Design review of an antibody Fv against a clostridial sporulation protein

The target is a sporulation protein from Clostridia, or possibly one domain of it. The binding site lies mostly on beta strands and their adjoining loops, where aromatic and aliphatic side chains sit alongside charged ones.

Target sequence: MSVSERFMTAMELPGDLSCKAPIITITGPSQVQIENYKSILSYTSEKLIVVTCQGRVILQGKNLEIFHYTTWEMEIKGQILSVMLERV

Starting Fv: VH: QVQLVQSGAEVKKPGSSVKVSCKASGGTSISDVDSWVRQAPGQGLEYLGWIIPNFGAANYNEKFKGRVTITADKSTSTAYMELSSLRSEDTAVYYCAREMMPRDPGEKPEQVWGQGTMVTVSS VL: DVVMTQSPLSLPVTLGQPASISCRSSQSLVRRDGNNHLNWFQQRPGQSPRRLIYKASDRDSGVPDRFSGSGSGTDFTLKISRVEAEDVGVYYCMQDFQRTYTFGQGTKLEIK

Predicted structure:
Amino acid sequence: MSVSERFMTAMELPGDLSCKAPIITITGPSQVQIENYKSILSYTSEKLIVVTCQGRVILQGKNLEIFHYTTWEMEIKGQILSVMLERV
Amino acid sequence: QVQLVQSGAEVKKPGSSVKVSCKASGGTSISDVDSWVRQAPGQGLEYLGWIIPNFGAANYNEKFKGRVTITADKSTSTAYMELSSLRSEDTAVYYCAREMMPRDPGEKPEQVWGQGTMVTVSS
Amino acid sequence: DVVMTQSPLSLPVTLGQPASISCRSSQSLVRRDGNNHLNWFQQRPGQSPRRLIYKASDRDSGVPDRFSGSGSGTDFTLKISRVEAEDVGVYYCMQDFQRTYTFGQGTKLEIK
Repeated sequence: MSVSERFMTAMELPGDLSCKAPIITITGPSQVQIENYKSILSYTSEKLIVVTCQGRVILQGKNLEIFHYTTWEMEIKGQILSVMLERV
Repeated sequence: QVQLVQSGAEVKKPGSSVKVSCKASGGTSISDVDSWVRQAPGQGLEYLGWIIPNFGAANYNEKFKGRVTITADKSTSTAYMELSSLRSEDTAVYYCAREMMPRDPGEKPEQVWGQGTMVTVSS
Repeated sequence: DVVMTQSPLSLPVTLGQPASISCRSSQSLVRRDGNNHLNWFQQRPGQSPRRLIYKASDRDSGVPDRFSGSGSGTDFTLKISRVEAEDVGVYYCMQDFQRTYTFGQGTKLEIK
């Protein structure tokens, strides 16, 4: 990461008007909680793609179920195989 | 200002089915979650289930296993609850509620409720 | 299912005085992130329910600040700092911790 990102990566500087970083909590192999997301892009029992202001969160697994879903958080249970952060 | 308008009161016989609709009034709205709750006369609130309209992913109270179906039609901004194999104890006011998606994370949520639909099950 | 127990079930209050409603769950409603999956609802006479509080202590949009929620784990409290005439109705706690959501029995608030 270059110092030209010097001004844009300083989190103390207000360069982003409404972007809150996603918070992802992984509890063992069976549960993921996601906060500060924008929307669900796709959902199947094997794959969940969640849009955030910083990119996509991609869950892969088996028997994925959305257990709790509100405007501020979602909770996914199942066999979690991977959690990937895909930058925009 | 979004308002939820539910279908009118219904009188049903035991063993039949009822389908209650819940439509946004005053414009197009996008719902994160549509929920259904009922209240028997003089009783408390009882949760039936919820649906994520975008994906049809639904969650149901186990008490109603196999009798409740919750659906949504995004094109009409309408949610539906169908209860089958009706019994007299299913007599209640049925409410829909809609969690409205905020534009940005961290904004306060807004939950809007329909006016309720009286369903009477009698012989 | 998680059993939600409210007390008192009937609460007569003098206008302008505080009111306090208790809710106890049969199991902890706190997740490891510290969030409590407890909500409070108000139902005025002849009206649909209205959510007041989510996450045990956060007010929903448009809810007056005289309503406050507190507690964690299994014990929760809804407080009204100064009861107004329009606060008459039934108050319910609800857990959304498990797959099946459950309500308490309700607390009827009346002006004496």

The structures and binding outcomes described here all come from a model, and none has been measured. Binder residues carry the prefix VH or VL and are numbered sequentially along each chain; residues without a prefix belong to the target. Each candidate is built from and compared with the reference, the best design so far, which is initially the starting Fv.

1. VH D104G removes a CDR-H3 aspartate that has no lasting contact with the target. Predicted affinity is about the same, and the edit is not kept. The glycine makes no lasting contact either. Elsewhere, VH S31 gains contacts with S39 and Y69, while VH I52 loses I66. The acidic side chain appears to contribute little in this setting.

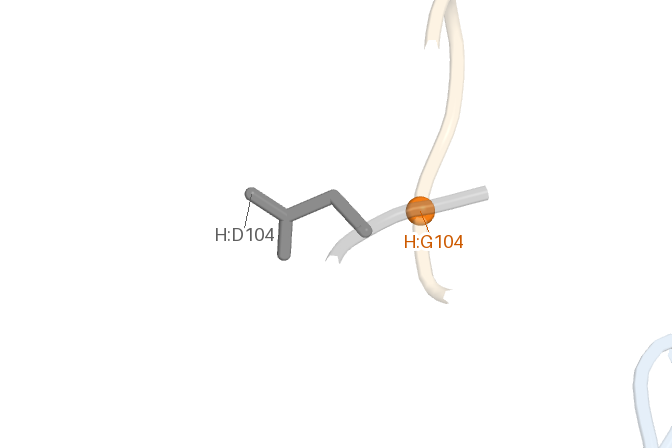
VH D104G, with the old binder overlaid on the new pose, the old side chain gray and the new one orange; target residues, blue in close-ups, are too distant to appear here. The close-ups each come from a single predicted structure, whose polar contacts are dashed; the discussion ignores those that don't recur across predictions.

2. This candidate combines VH D32G, VL R31Y and VL Y54P. VH D32 grazes Y69, VL R31 in CDR-L1 forms a salt bridge with E75, and the framework residue VL Y54 rests against W72. By the model, binding is about as likely as before, so the reference stands. VL Y31 hydrogen-bonds to Q31 and E75 and lies against Q33, perhaps compensating for the lost salt bridge. VL P54 still meets W72, and VH G32 still grazes Y69.

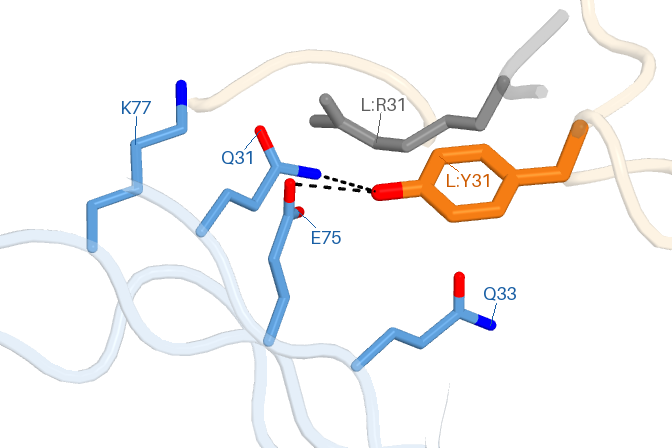
VL R31Y with target residues Q31, Q33, E75 and K77.

3. VL D33S replaces a CDR-L1 aspartate that sits close to the like charges of E35 and E73. Predicted affinity increases, and this candidate becomes the reference. The serine hydrogen-bonds to E73, and further hydrogen bonds link VL R31 to H68 and VL N35 to E35. The likely reason is that a small, neutral hydroxyl relieves repulsion while offering the acidic patch a hydrogen-bond donor.

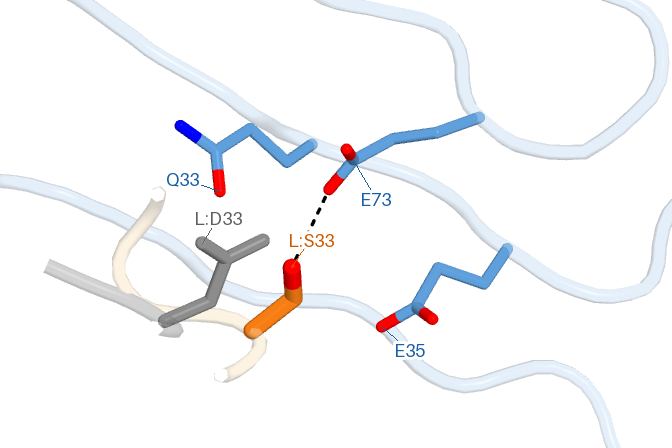
VL D33S with target residues Q33, E35 and E73.

4. VH M101F and VH P105D alter CDR-H3, where the methionine touches Y37 and T71 and the proline touches N36. Predicted affinity holds level, and neither edit is carried forward. The phenylalanine keeps the methionine's partners and adds K38 and Y69. The aspartate forms a salt bridge with K38 but also approaches the like charge of D16, so gains and costs may cancel.

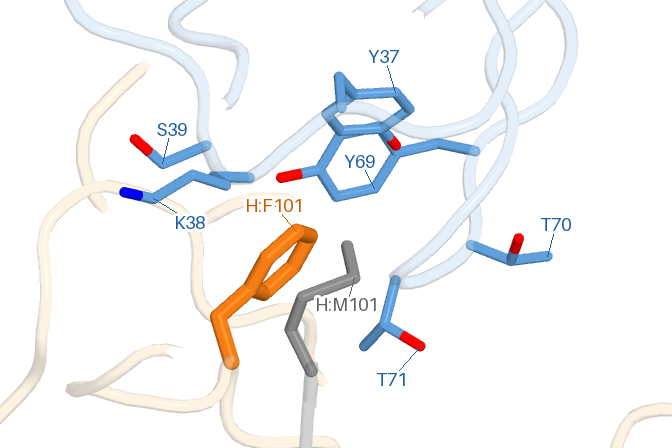
VH M101F with target residues Y37, K38, S39, Y69, T70 and T71.

5. VH W50F comes with VL R99Y. The CDR-H2 tryptophan lies against H68 and Y69, while the CDR-L3 arginine touches F67 and forms a salt bridge with E65. The candidate is far more likely to bind, by the model, and becomes the reference. Both new rings settle against F67 and H68. VL Y101 gains contact with T70 and VL D96 hydrogen-bonds to W72, although CDR-L1 loses hydrogen bonds. A better aromatic fit around F67 and H68 may outweigh the lost polar contacts, but neither edit can be credited alone.

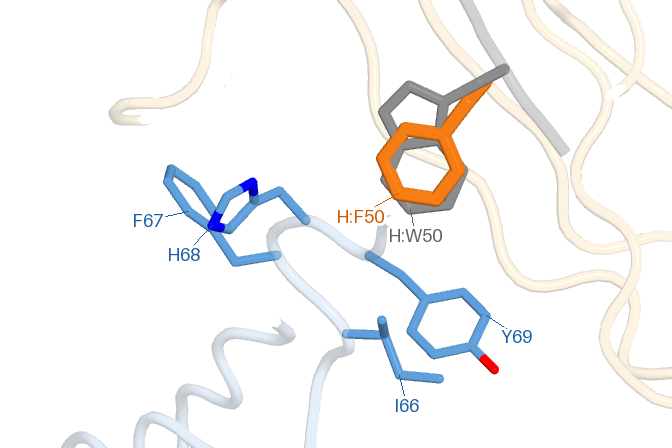
VH W50F with target residues I66, F67, H68 and Y69.

6. VH I30R puts a long, charged side chain in place of a CDR-H1 isoleucine that touches L41. Predicted affinity is essentially unchanged, and the reference keeps isoleucine. The arginine lies against both I40 and L41, which suggests that its aliphatic stem can stand in for the hydrophobic residue.

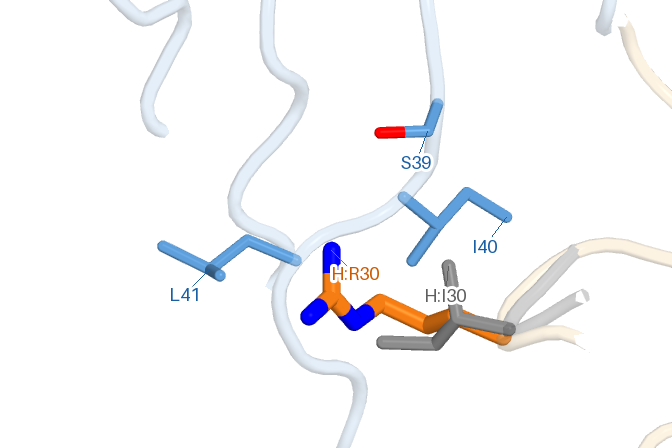
VH I30R with target residues S39, I40 and L41.

7. VH I30R is now joined by VH V33A and VH F50W. In the reference, VH I30 touches L41, VH V33 in CDR-H1 touches Y69, and VH F50 meets F67 and H68. The model finds binding about equally likely, so the reference stays. The arginine hydrogen-bonds to the L41 backbone, the alanine retains Y69, and the tryptophan spans I66, H68 and Y69. Restoring tryptophan has no net cost here, which could mean that VL R99Y matters in candidate 5 or that the CDR-H1 edits mask a loss.

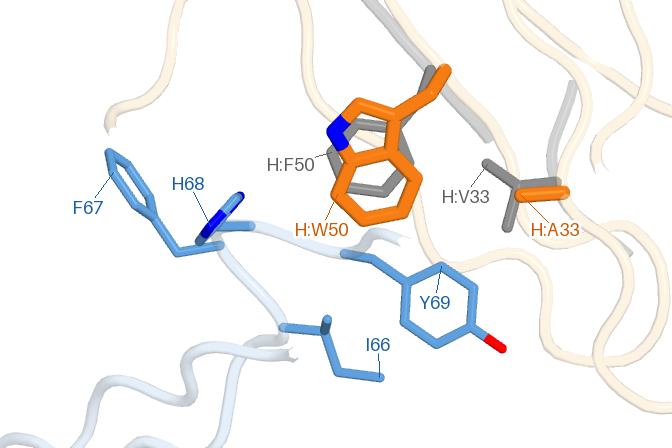
VH F50W and VH V33A with target residues I66, F67, H68 and Y69.

8. VH V33A alone trims the valine that rests on Y69. There is no appreciable change in predicted affinity, and the edit is set aside. Alanine still reaches Y69, which gains contact with VH F50 and a hydrogen bond with the VH S31 backbone, while VH M101 trades Y69 for Y37. The neighbors seem able to adjust around the smaller side chain.

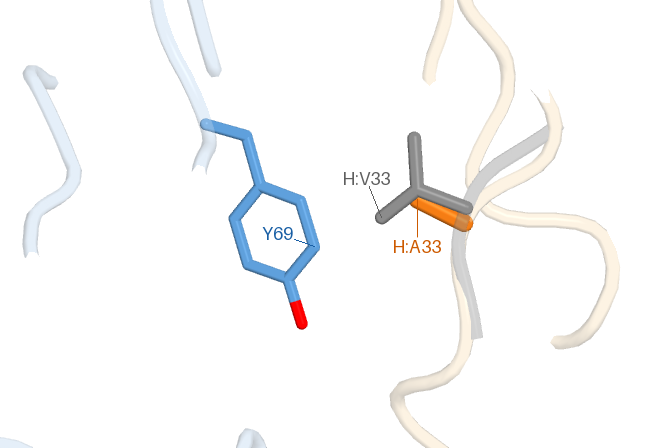
VH V33A with target residue Y69.

9. VL Y101K replaces a CDR-L3 tyrosine that hydrogen-bonds to H68 and sits against H68 and T70. Predicted affinity stays about level, and the reference retains tyrosine. The lysine only brushes T70. New contacts elsewhere, including VH F50 with Y69 and VH A57 with I66, may compensate, but the contacts do not clearly explain why the loss costs so little.

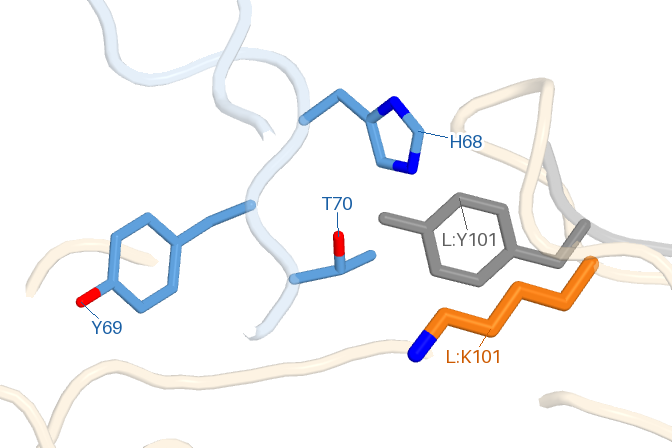
VL Y101K with target residues H68, Y69 and T70.

10. This candidate carries VH I30R, VH F50W and VH E99N. The isoleucine touches L41, the phenylalanine meets F67 and H68, and the CDR-H3 glutamate hydrogen-bonds to T71. By the model it is about as likely to bind as the reference, which remains in place. The arginine keeps L41, the tryptophan covers I66, H68 and Y69, and the asparagine scarcely reaches T71. A new hydrogen bond from VL Y101 to the Y69 backbone may help offset the one lost at T71.

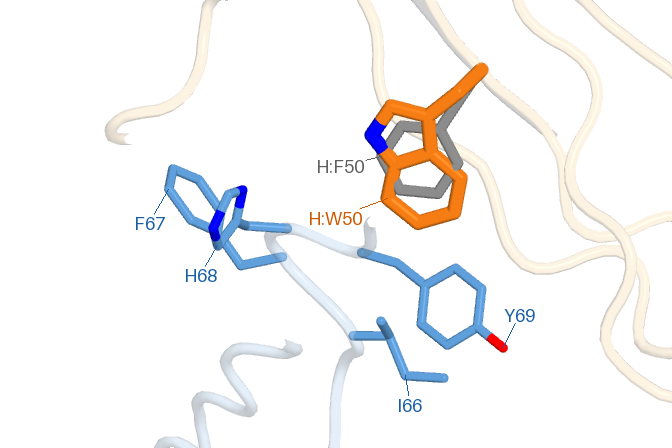
VH F50W with target residues I66, F67, H68 and Y69.

11. VH F50Y, VH M100I and VH M101F are made together. VH F50 contacts F67 and H68, VH M100 has no stable target partner, and VH M101 lies along Y69, T70 and T71. Predicted affinity decreases sharply, and the edits are dropped. The tyrosine hydrogen-bonds to the backbone of I66 and F67 and stacks against Y69 instead of F67 and H68. VH I100 remains without a partner, VH F101 meets Y37, Y69 and T71, and VL Y101 loses T70. Since VH M101F is tolerated in candidate 4, suspicion leans toward the new hydroxyl or an effect of the branched isoleucine on loop shape, though neither is isolated.

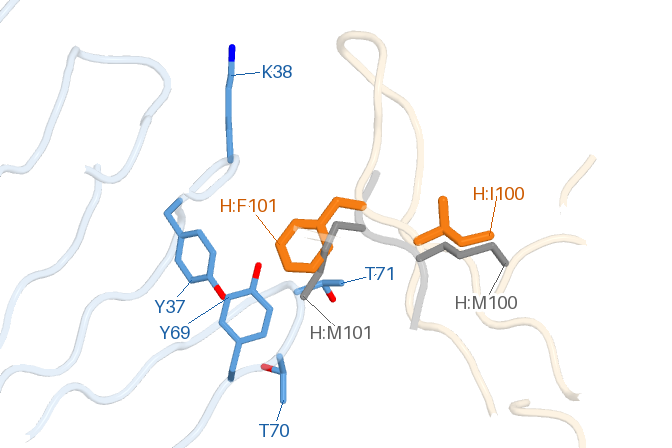
VH M101F and VH M100I with target residues Y37, K38, Y69, T70 and T71.

12. VH F50Y is paired with VL Y101H. The VH phenylalanine touches F67 and H68, and the VL tyrosine touches T70 and hydrogen-bonds to H68. This candidate is less likely to bind, by the model, and is not adopted. The histidine keeps the hydrogen bond but loses the packing, while VH Y50 bonds to the I66 backbone and again shifts onto Y69. VH F50Y is common to this decrease and the previous one, and VL position 101 tolerates lysine, so the added hydroxyl is the likelier cause. Burying it may cost more than its hydrogen bonding returns.

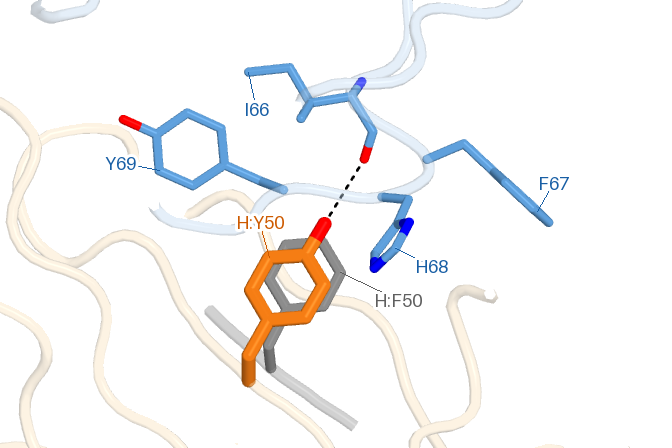
VH F50Y with target residues I66, F67, H68 and Y69.

13. VH I52R changes a CDR-H2 isoleucine that nestles against I66 and Y69. Predicted affinity decreases by a large margin, and the reference is retained. The model cannot place this Fv on the target reliably, so no new contacts can be described. A plausible reading is that a long, charged side chain does not fit this hydrophobic spot.

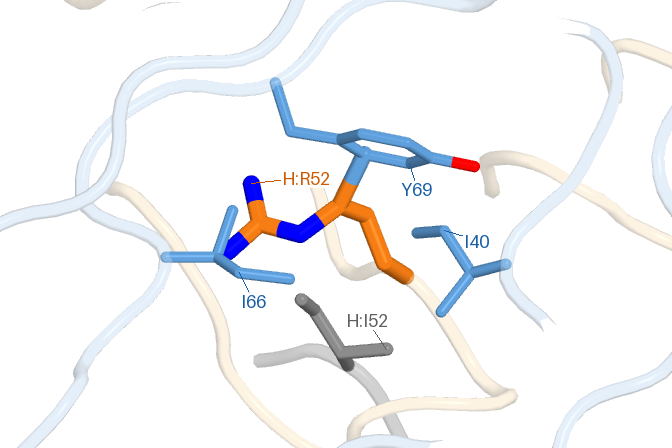
VH I52R with target residues I40, I66 and Y69.

14. The edits are VH I30S, VH N59Q and VL R31H. VH I30 touches L41, VH N59 in CDR-H2 hydrogen-bonds to the F67 backbone, and VL R31 lies against E35 and forms a salt bridge with E73. The model makes binding far less likely, and none of the edits is kept. The serine only skims I40. The glutamine touches I66 and F67 but exchanges the backbone hydrogen bond for one to E65, and the histidine has a hydrogen bond to E73 in place of the salt bridge. Any of these losses could contribute, and their shares cannot be separated.

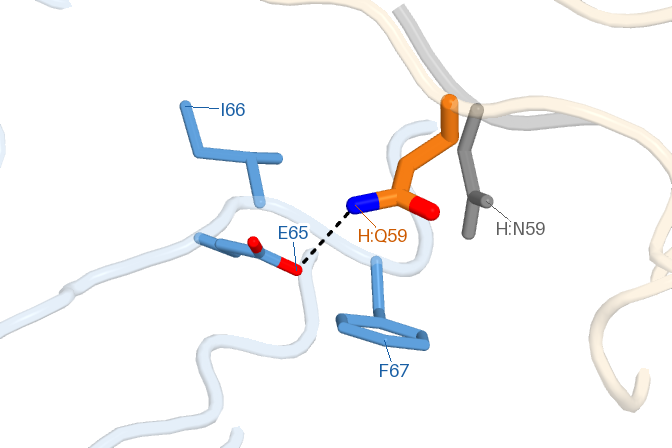
VH N59Q with target residues E65, I66 and F67.

15. VH I30R, VH V33A and VH E99N are combined, replacing residues that respectively touch L41, touch Y69 and hydrogen-bond to T71. Predicted affinity increases, making this the reference. The arginine lies on I40 and hydrogen-bonds to the L41 backbone, the alanine keeps Y69, and the asparagine hardly reaches T71. Y69 also gains contacts with VH F50 and the VH S31 backbone. Those gains occur without benefit in candidate 8, and VH I30R alone is also neutral, so the combination may be what counts, although VH E99N is not tested alone.

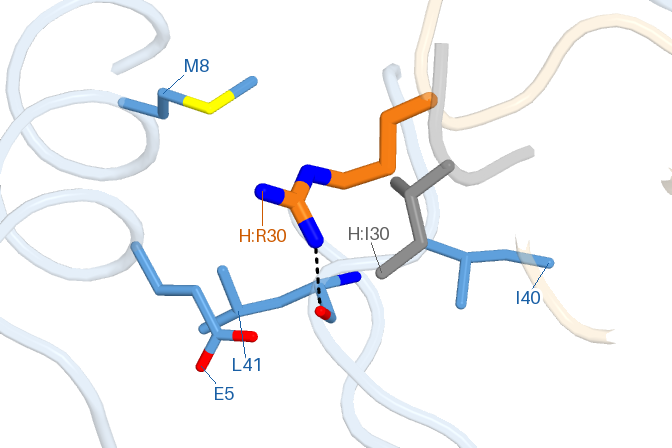
VH I30R with target residues E5, M8, I40 and L41.

16. VH F55L, VH N59H and VL F97I come together. VH F55 in CDR-H2 covers I40, L41, S42 and Y43, VH N59 bonds to the F67 backbone, and the backbone of VL F97 bonds to H68. Predicted affinity decreases, so the reference stands. The leucine loses L41, and the histidine touches F67 but hydrogen-bonds to E65 instead. VH R30 also loses its bond to L41. VL I97 preserves the backbone bond to H68, so the VH edits seem the likelier causes.

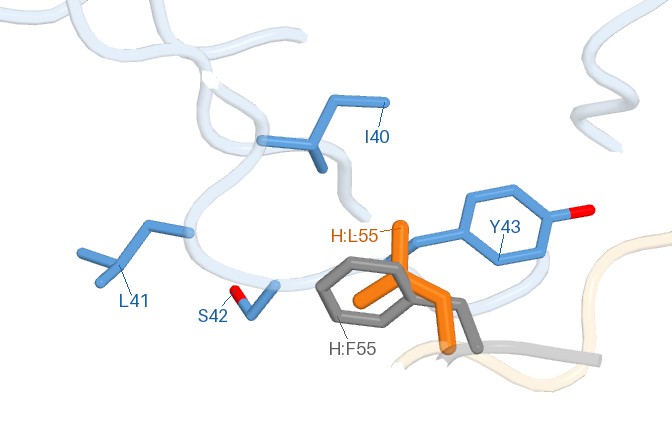
VH F55L with target residues I40, L41, S42 and Y43.

The best design in the series is candidate 15, which carries VH I30R, VH V33A, VH W50F, VH E99N, VL D33S and VL R99Y. By the model it is far more likely to bind than the starting Fv, and its interface is predicted with confidence.

Final Fv: VH: QVQLVQSGAEVKKPGSSVKVSCKASGGTSRSDADSWVRQAPGQGLEYLGFIIPNFGAANYNEKFKGRVTITADKSTSTAYMELSSLRSEDTAVYYCARNMMPRDPGEKPEQVWGQGTMVTVSS VL: DVVMTQSPLSLPVTLGQPASISCRSSQSLVRRSGNNHLNWFQQRPGQSPRRLIYKASDRDSGVPDRFSGSGSGTDFTLKISRVEAEDVGVYYCMQDFQYTYTFGQGTKLEIK

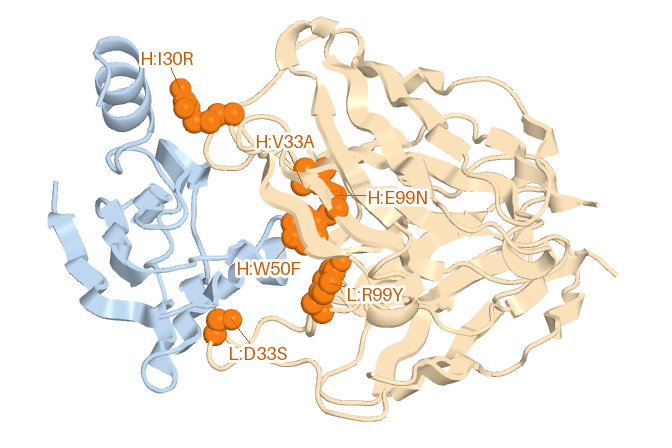
The final complex, with the target pale blue, the binder pale orange and the side chains that differ from the start as orange spheres.

The predictions favor a binder that covers the strand from I66 to T70 with hydrophobic and aromatic side chains. VH F50 and VL Y99 meet F67 and, as a pair, bring the largest predicted gain, while VH I52 supplies a nonpolar contact with I66 and Y69. Nearby, the favored arrangement has the ring of VH F55 across I40 to Y43 and the short amide of VH N59 on the F67 backbone, though the evidence for both comes from combined edits. Arginine at VH 30, alanine at VH 33 and asparagine at VH 99 are favored as a set. Facing E35 and E73, the model prefers a neutral hydrogen-bond donor at VL 33, with VL R31 providing a complementary charge.

The clearest things to avoid, by the same predictions, are an acid at VL 33 and arginine at VH 52. Tyrosine at VH 50 and glutamine or histidine at VH 59 are also suspect: they appear only alongside other edits, but every candidate carrying one has lower predicted affinity despite its new hydrogen bonding.